The target, NAD(+)-dependent, decarboxylating 6-phosphogluconate dehydrogenase (gndA) from Haloferax volcanii: MQLGVIGLGRMGRIVVDRVLDAGHEVVAFDLSAEAVAAAADAGAEPADSVADLVDRLGDDKRIWLMVPAGDAVDATLDDLDPHLDGDDVVVDGGNSHFEESVRRAEACSAAYLDCGTSGGPAGAELGFSLMVGGPQWAYDELTPVFDAVATGPDGHGHMGDSGSGHYVKMVHNGVEYALMQAYGEGFELLAEGRYDLDLESVAKTWNNGAVIRSWLLELCEEAFREEGSDLGDVDDHVAGGSTGTWTVQEALEQEVPVPLIYQSLAERFGSRADDRFSRRLANRLRYGFGRHEVARKDD

The starting binder, a nanobody: QVQLVETGGGLVQPGGSLRLSCTASGFTFSKYAMNWVRQAPGKGLEWLSLITWSGGSTHYADSVKGRFTISRDNAKNTLYLQMNSLQPDDTAVYFCARETLKENPYYGYRTITFDVWGQGTQVTVSS

Predicted structure:
């Protein structure tokens, strides 16, 4: 089939390359002319604009978006919408909040699929995990494309109605935060515990048959291999947290308890501060309540 | 040396028009999306308009839509902003900016950023 691809960063190029390798045709556009030229060298048909891309597509247009989340998605849809009708399909493969995806699905003249895309740059070799929301018929229509982009025959699925794809992906990232924290705590106990352990060997052994095996654990093994069991000079400041925050906000709104996900997010926030007001007050209160000696910063 | 230089600013009466130019040097202009941004006295930066590298698509902030027209001449390495129906609140320093997309190396997501800016040209709308 013929697929339009808008957004040719690393993730968008993976989509292009895998779809081409599966024997499909691609019309490609990006805000970087160099990215368009590189996709053309790989076998895509280059386009000069969104309008030009649409003109090169036949009837029943199929268009995959891999553009930055936020205003860029809306700007791209504004360019596309005058050329779209209800027989066309747009896939939003980016990292948008699910409520924005619902809004866009309601406003879009084409069928809109919100596609949570997991695997990052490793998707080039391994393929992605795709969590797709929107009309069933549009999902079914794009199965040949999802087969090409996904990691395997079970690497994509229709989650449900509009927004469900980005919603499931958001929750996946919340779970990922909790798992990373749990592995971090377990390995810290092993590193600081009573035995002198080779943590690369521990991670490898766990990942070969233990119940907690995972891709995250494979990355733990790699980290210990590269940095050593003490993690060398790796800093304890943990950045990010937007999708984890979205997960906690949704959980609060739905009154669904997610204490492990919430605590993992709180640990990230705490990693960014060395001098906590809350701890200083707690220490001072021990003096006022129990007459304990209070540690002072200069003592 | 990568450089953007704006010209065409000046004093104009309310309802008047100006055409700004931005001349690019030191890079392949036709490969980049370009933007206009302004800064009114005592205020932050306000994005105004975007034009794609080929000139095939343009976008505008609501505050200038219908009054301002972005264009480019890739043969002359020049970006333009035609400003019509100017009002006193259009008074600002106007900048052209080269757009680039910065990738997160771990997750592969991109964000839009402006990596090259001109020095700016003053536009004053006053009776």
């Amino acid at each position: 089939m013929q697929l339009g691809v808008i957004g040719l960063g690393r993730m968008g190029r993976i989509v292009v390359d895998r779809v081409l390798d599966a024997g499909h045709e691609v019309v490609a556009f990006d805000l970087s002319a160099e990215a368009v030229a590189a996709a053309a060298d790989a076998g895509a048909e280059p386009a000069d604009s969104v309008a030009d891309l649409v003109d090169r597509l036949g009837d029943d247009k199929r268009i995959w978006l891999m553009v930055p989340a936020g205003d860029a998605v809306d700007a791209t849809l504004d360019d596309l919408d005058p050329h779209l009708d209800g027989d066309d399909v747009v896939v939003d493969g980016g990292n948008s909040h699910f409520e924005e995806s619902v809004r866009r699905a309601e406003a879009c003249s084409a069928a809109y699929l919100d596609c949570g895309t997991s695997g990052g740059p490793a998707g080039a070799e391994l393929g992605f995990s795709l969590m797709v929301g929107g009309p069933q018929w549009a999902y079914d229509e794009l199965t040949p494309v999802f087969d090409a982009v996904a990691t395997g025959p079970d690497g994509h699925g229709h989650m449900g109605d509009s927004g469900s794809g980005h919603y499931v992906k958001m929750v996946h990232n919340g779970v990922e935060y909790a798992l990373m924290q749990a592995y971090g705590e377990g390995f810290e106990l092993l590193a600081e515990g009573r035995y002198d352990l080779d943590l690369e060997s521990v991670a490898k052994t766990w990942n070969n048959g233990a119940v907690i095996r995972s891709w995250l654990l494979e990355l733990c093994e790699e980290a210990f291999r590269e940095e050593g069991s003490d993690l060398g000079d790796v800093d304890d400041h943990v950045a990010g947290g937007s999708t984890g925050t979205w997960t906690v906000q949704e959980a609060l709104e739905q009154e669904v308890p997610v204490p492990l996900i919430y605590q993992s997010l709180a640990e990230r926030f705490g990693s960014r501060a060395d001098d906590r007001f809350s701890r200083r007050l707690a220490n001072r209160l021990r003096y006022g309540f129990g007459r304990h000696e209070v540690a002072r910063k200069d003592d | 040396q990568v450089q953007l230089v704006e010209t065409g600013g000046g004093l104009v009466q309310p309802g008047g028009s100006l055409r700004l130019s931005c001349t690019a040097s030191g890079f392949t202009f036709s490969k980049y999306a370009m933007n206009w941004v302004r800064q009114a006295p005592g205020k932050g930066l306000e994005w105004l308009s975007l034009i794609t590298w080929s000139g095939g698509s343009t976008h505008y902030a609501d505050s200038v839509k219908g009054r301002f027209t972005i264009s480019r001449d890739n043969a002359k390495n020049t970006l333009y902003l035609q400003m019509n129906s100017l009002q006193p609140d259009d008074t600002a320093v106007y900048f052209c900016a080269r757009e680039t997309l910065k990738e997160n190396p771990y997750y592969g997501y991109r964000t839009i950023t402006f990596d090259v800016w001109g020095q700016g040209t003053q536009v004053t709308v006053s009776s």

The site spans target loops and adjoining strands and helices. The binder's CDR1 meets target Ala33, while CDR2 lies against Phe29 and Leu31 and hydrogen-bonds to Asp79. CDR3 reaches target Pro68 and Asn95 and forms salt bridges with Arg10 and Asp30. Numbering is sequential along each chain rather than by an antibody scheme.

The structures are modeled, and every effect on binding is a prediction drawn from them. Each step mutates the incumbent, the best design so far.

Against the starting design, Tyr107Ile in CDR3 is predicted to tie on binding. The tyrosine only grazes target Met11, Gly120, Pro121 and Glu176, and the isoleucine cannot be placed reliably. The ring appears to contribute little, and the incumbent stands.

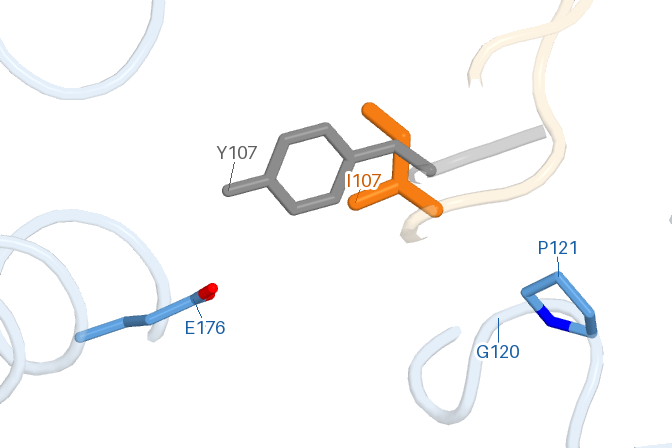
Tyr107Ile, with the old side chain gray, the new one orange, and target Gly120, Pro121 and Glu176 blue. These views use one predicted model apiece and draw its polar contacts as dashes; the text goes by what most predictions agree on, which may be fewer bonds.

The binder bearing Ser57Thr in CDR2 is expected to engage the target less tightly than the incumbent does. Serine hydrogen-bonds to target Asp79. Threonine also has a hydroxyl, but its extra methyl may hinder that geometry, a tentative reading because its modeled position is uncertain. Ser57 stays.

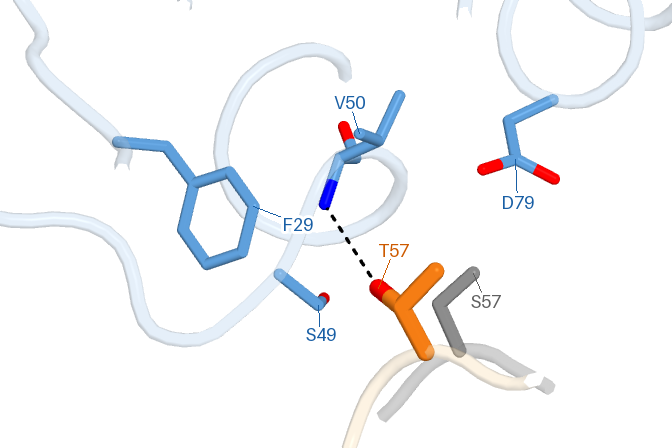
Ser57Thr beside target Phe29, Ser49, Val50 and Asp79.

Next to the incumbent, the Glu99Leu variant is predicted to bind far better. Glutamate at this CDR3 position scarcely reaches target Leu31, whereas leucine packs against it. The gain plausibly comes from giving a hydrophobic side chain a like partner in place of a carboxylate, which is costly to shield from water. Leu99 is carried forward.

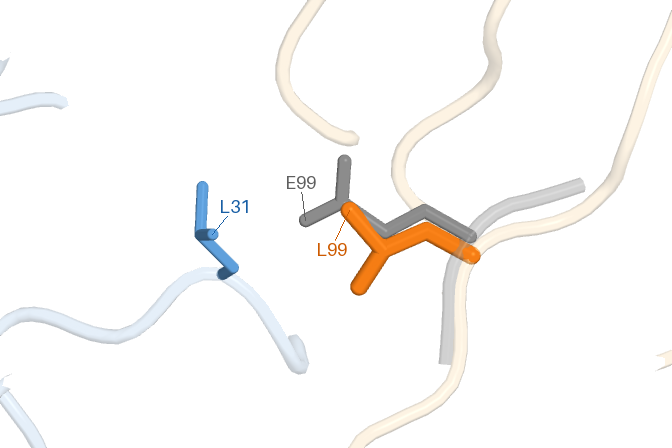
Glu99Leu beside target Leu31.

Checked in silico, Tyr107Val looks like an even trade. In the current incumbent, tyrosine hydrogen-bonds to target Glu176. Valine makes no lasting contact, although binder Leu101 now rests against target Leu31. The hydrogen bond seems dispensable, but the mutation is not adopted.

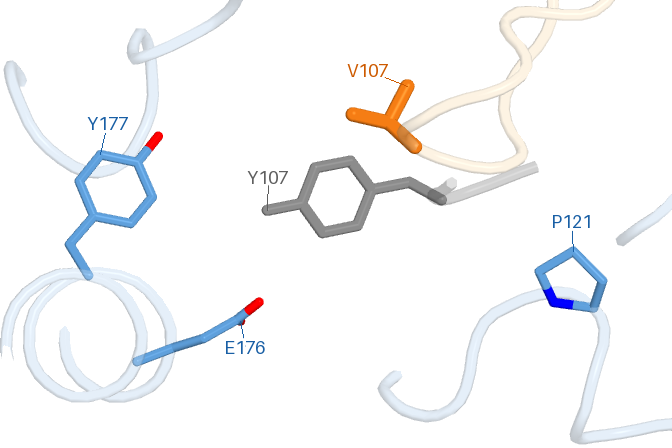
Tyr107Val with target Pro121, Glu176 and Tyr177.

The Arg110Trp variant is dropped, with far worse predicted binding. This CDR3 arginine lies against target Gly9 and forms a salt bridge with Asp30, while the model finds no dependable placement for tryptophan. A rigid, neutral indole cannot replace the charge pair and may be too broad for the space.

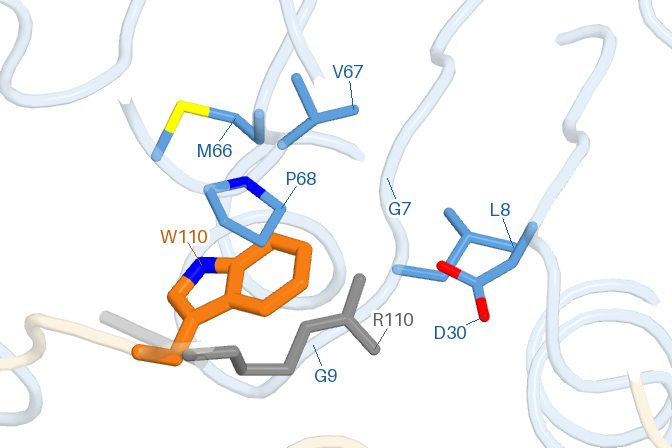
Arg110Trp among target residues including Gly9, Asp30, Met66 and Pro68.

For the binder carrying Leu99Phe, computed association is strongly disfavored relative to the incumbent. Both side chains contact target Leu31. Elsewhere, binder Ile112 loses target Pro68, while binder Thr52, Glu103 and Tyr109 gain interactions with target Leu31, Arg10 and Lys169, respectively. These contacts do not explain so large a loss, though the ring may crowd a space suited to leucine. Leu99 remains.

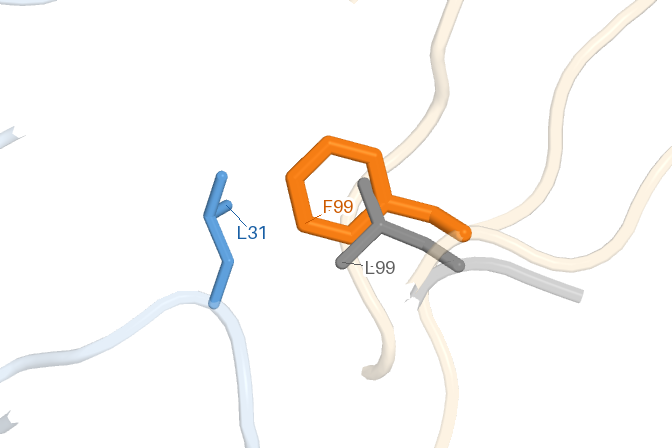
Leu99Phe beside target Leu31.

Against the incumbent, Tyr107Thr is predicted to win on binding. The hydrogen bond to target Glu176 goes, and threonine merely brushes Met11, Gly120 and Pro121. Nearby, binder Tyr109 gains packing against target Met66 and a hydrogen bond to the Gly93 backbone. Binder Glu103 trades its bond to the target Arg10 backbone for a salt bridge with that residue, and binder Ile112 leaves target Pro68.

The benefit may be indirect, through a resettled CDR3. Isoleucine and valine only tie, so removing the ring seems insufficient, but no direct contact shows why threonine differs. Thr107 is carried forward.

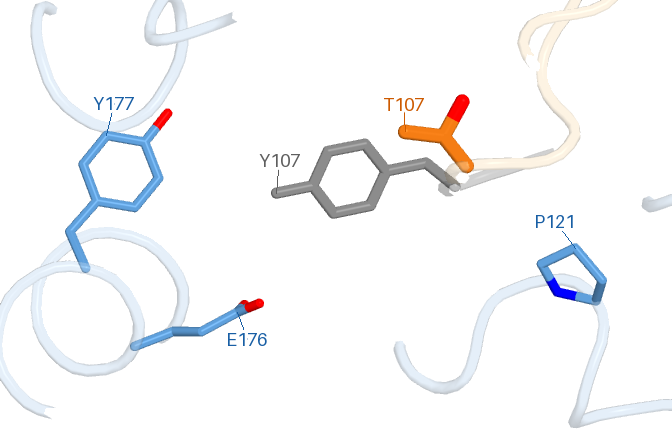
Tyr107Thr with target Pro121, Glu176 and Tyr177.

The binder bearing His59Asn in CDR2 is modeled as engaging the target less tightly than the incumbent does. Histidine rests on target Ala75 and hydrogen-bonds to Asp79. Asparagine keeps the Asp79 bond but exchanges the packing for a bond to the Ala75 backbone, and binder Ser57 switches from target Asp79 to the Val50 backbone. These changes apparently outweigh added packing by binder Thr52 and Trp53. His59 stays.

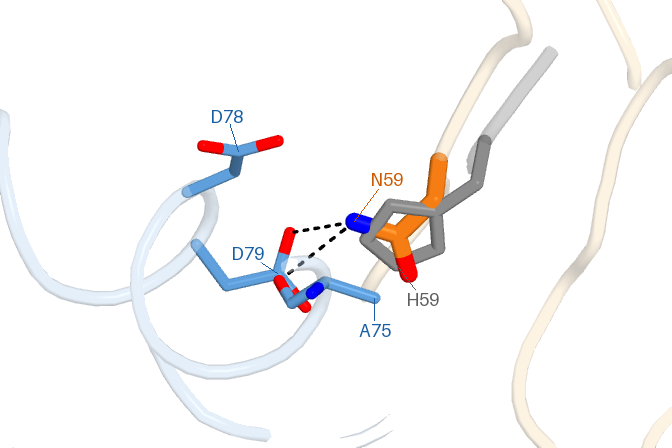
His59Asn with target Ala75, Asp78 and Asp79.

Next to the incumbent, the Leu101Asn variant is predicted to bind far worse. This CDR3 leucine lightly touches target Asp30, Leu31, Ser32 and Pro68, while asparagine packs and hydrogen-bonds at Ser32. Despite some gains elsewhere, binder Ser54 loses its packing against target Asp48, Ser57 its bond to target Asp79, and Glu103 its salt bridge to target Arg10. Satisfying the amide may pull the binder out of register. Leu101 is retained.

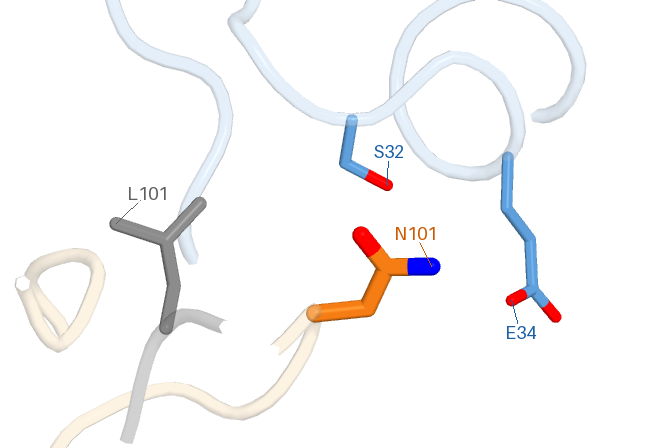
Leu101Asn with target Ser32 and Glu34, the old binder superimposed on the new pose.

Evaluated computationally, Leu101Tyr looks level with the incumbent. The ring turns leucine's glancing contacts into packing against target Leu31 and Pro68. Binder Ala33 and Thr52 also meet target Leu31, and binder Ile112 regains target Pro68, but binder Tyr109 loses target Met66. That loss, or the cost of accommodating a hydroxyl, may cancel the gains. The incumbent stands.

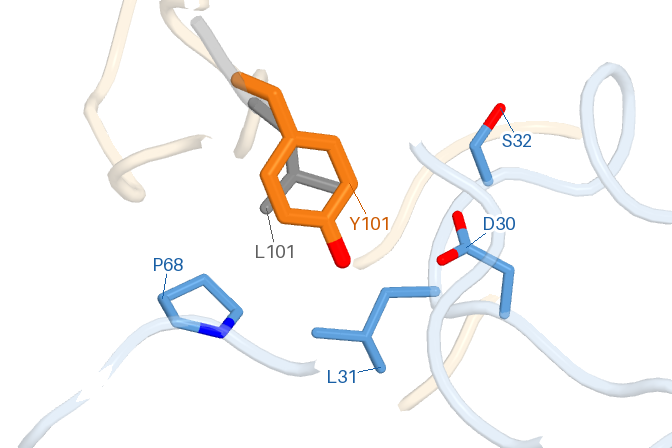
Leu101Tyr with target Asp30, Leu31, Ser32 and Pro68.

The Leu101Phe variant is kept, with slightly better predicted binding. Like tyrosine, phenylalanine covers target Leu31 and Pro68, which leucine only skims, and binder Thr52 and Ile112 gain the same contacts as before. This time binder Tyr109 keeps target Met66. Together, the variants suggest that this nonpolar patch mildly prefers a ring without a polar group.

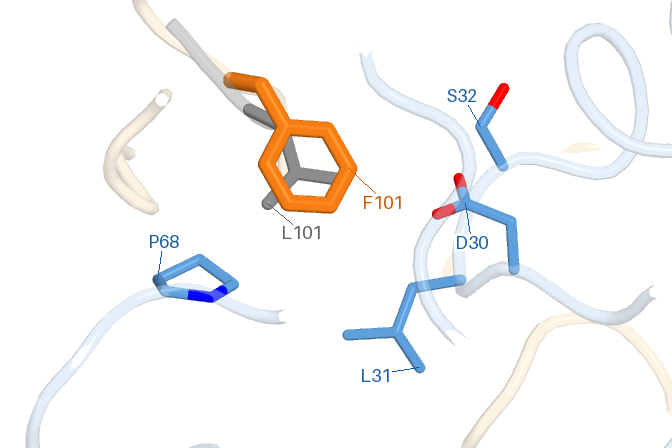
Leu101Phe with target Asp30, Leu31, Ser32 and Pro68.

For the binder carrying Trp53Tyr in CDR2, computed association is on par with the incumbent. Either ring lies against target Phe29, Leu31, Ser32, Ala33 and Asp48. Tryptophan's hydrogen bond to the target Asp30 backbone disappears, as does some packing by binder Thr52, Ser54 and Tyr109, so aromatic coverage seems to be what matters most here. Trp53 stays.

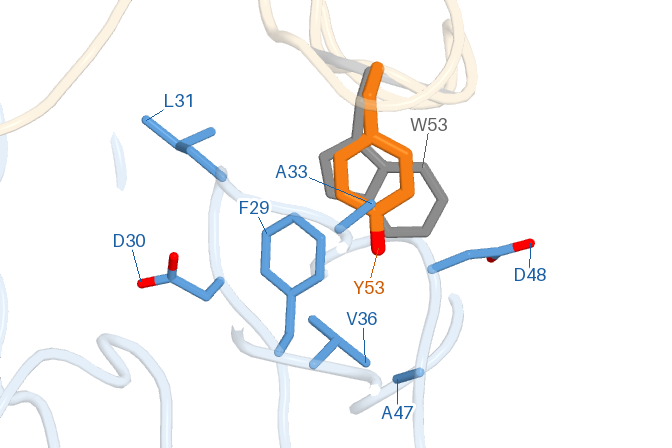
Trp53Tyr among target residues including Phe29, Asp30, Leu31, Ala33 and Asp48.

Against the incumbent, Lys31Tyr in CDR1 is expected to tie on binding. Both residues touch target Ala33 and share a backbone-to-backbone hydrogen bond with it, which probably explains the tolerance for such different side chains. A new contact between binder Ala33 and target Leu31 brings no evident advantage, and Lys31 remains.

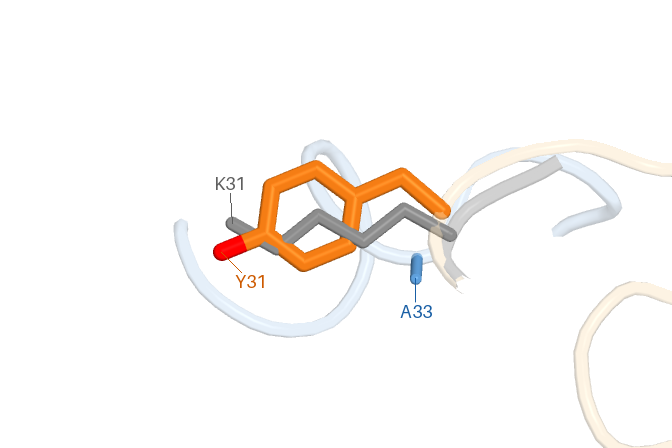
Lys31Tyr beside target Ala33.

The binder bearing Thr52Phe in CDR2 is predicted to engage the target slightly less tightly than the incumbent does. Threonine contacts target Leu31. Phenylalanine reaches target Phe29 as well, and binder Ala33 gains contact with target Leu31. The added contacts do not explain the decline, though the larger side chain may introduce strain. Thr52 stays.

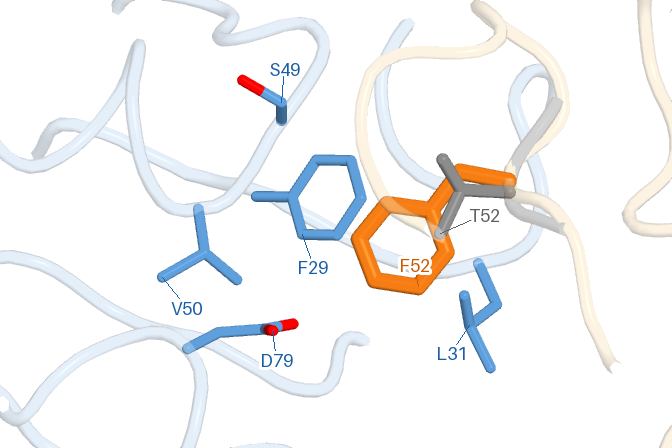
Thr52Phe with target Phe29, Leu31, Ser49, Val50 and Asp79.

The best design of the series carries Glu99Leu/Leu101Phe/Tyr107Thr and is predicted, with a confidently modeled interface, to bind far better than the start: QVQLVETGGGLVQPGGSLRLSCTASGFTFSKYAMNWVRQAPGKGLEWLSLITWSGGSTHYADSVKGRFTISRDNAKNTLYLQMNSLQPDDTAVYFCARLTFKENPYTGYRTITFDVWGQGTQVTVSS

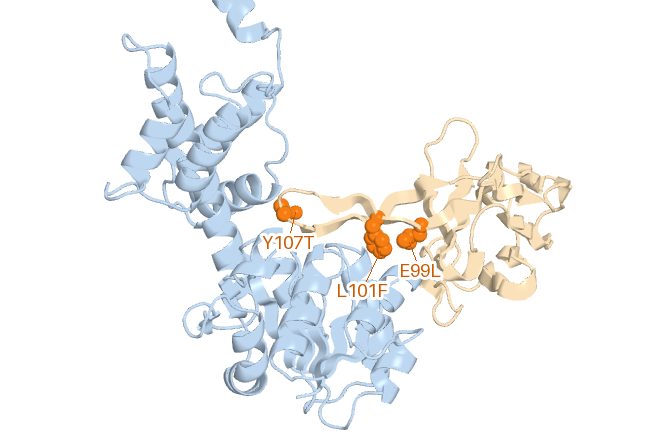
The final complex, with the target pale blue, the binder pale orange and the Glu99Leu/Leu101Phe/Tyr107Thr side chains as orange spheres.

The predictions favor a binder that surrounds target Leu31 and Pro68 with hydrophobic side chains of suitable size: leucine at 99 above all, with a slight preference for phenylalanine at 101. Either tryptophan or tyrosine serves at 53. Around this core, they favor keeping binder Arg110 paired with target Asp30, and binder Ser57 and His59 bonded to target Asp79. Binder Glu103, Tyr109, Ser54 and Ile112 also carry modeled contacts, though their alternatives are untested. Threonine is preferred at 107 despite little direct contact, and position 31 accepts lysine or tyrosine.

The predictions disfavor glutamate or phenylalanine at 99, asparagine at 101 or 59, tryptophan at 110, threonine at 57 and, mildly, phenylalanine at 52. On this surface, an extra contact is no assurance of better predicted binding, particularly when it displaces established polar pairs.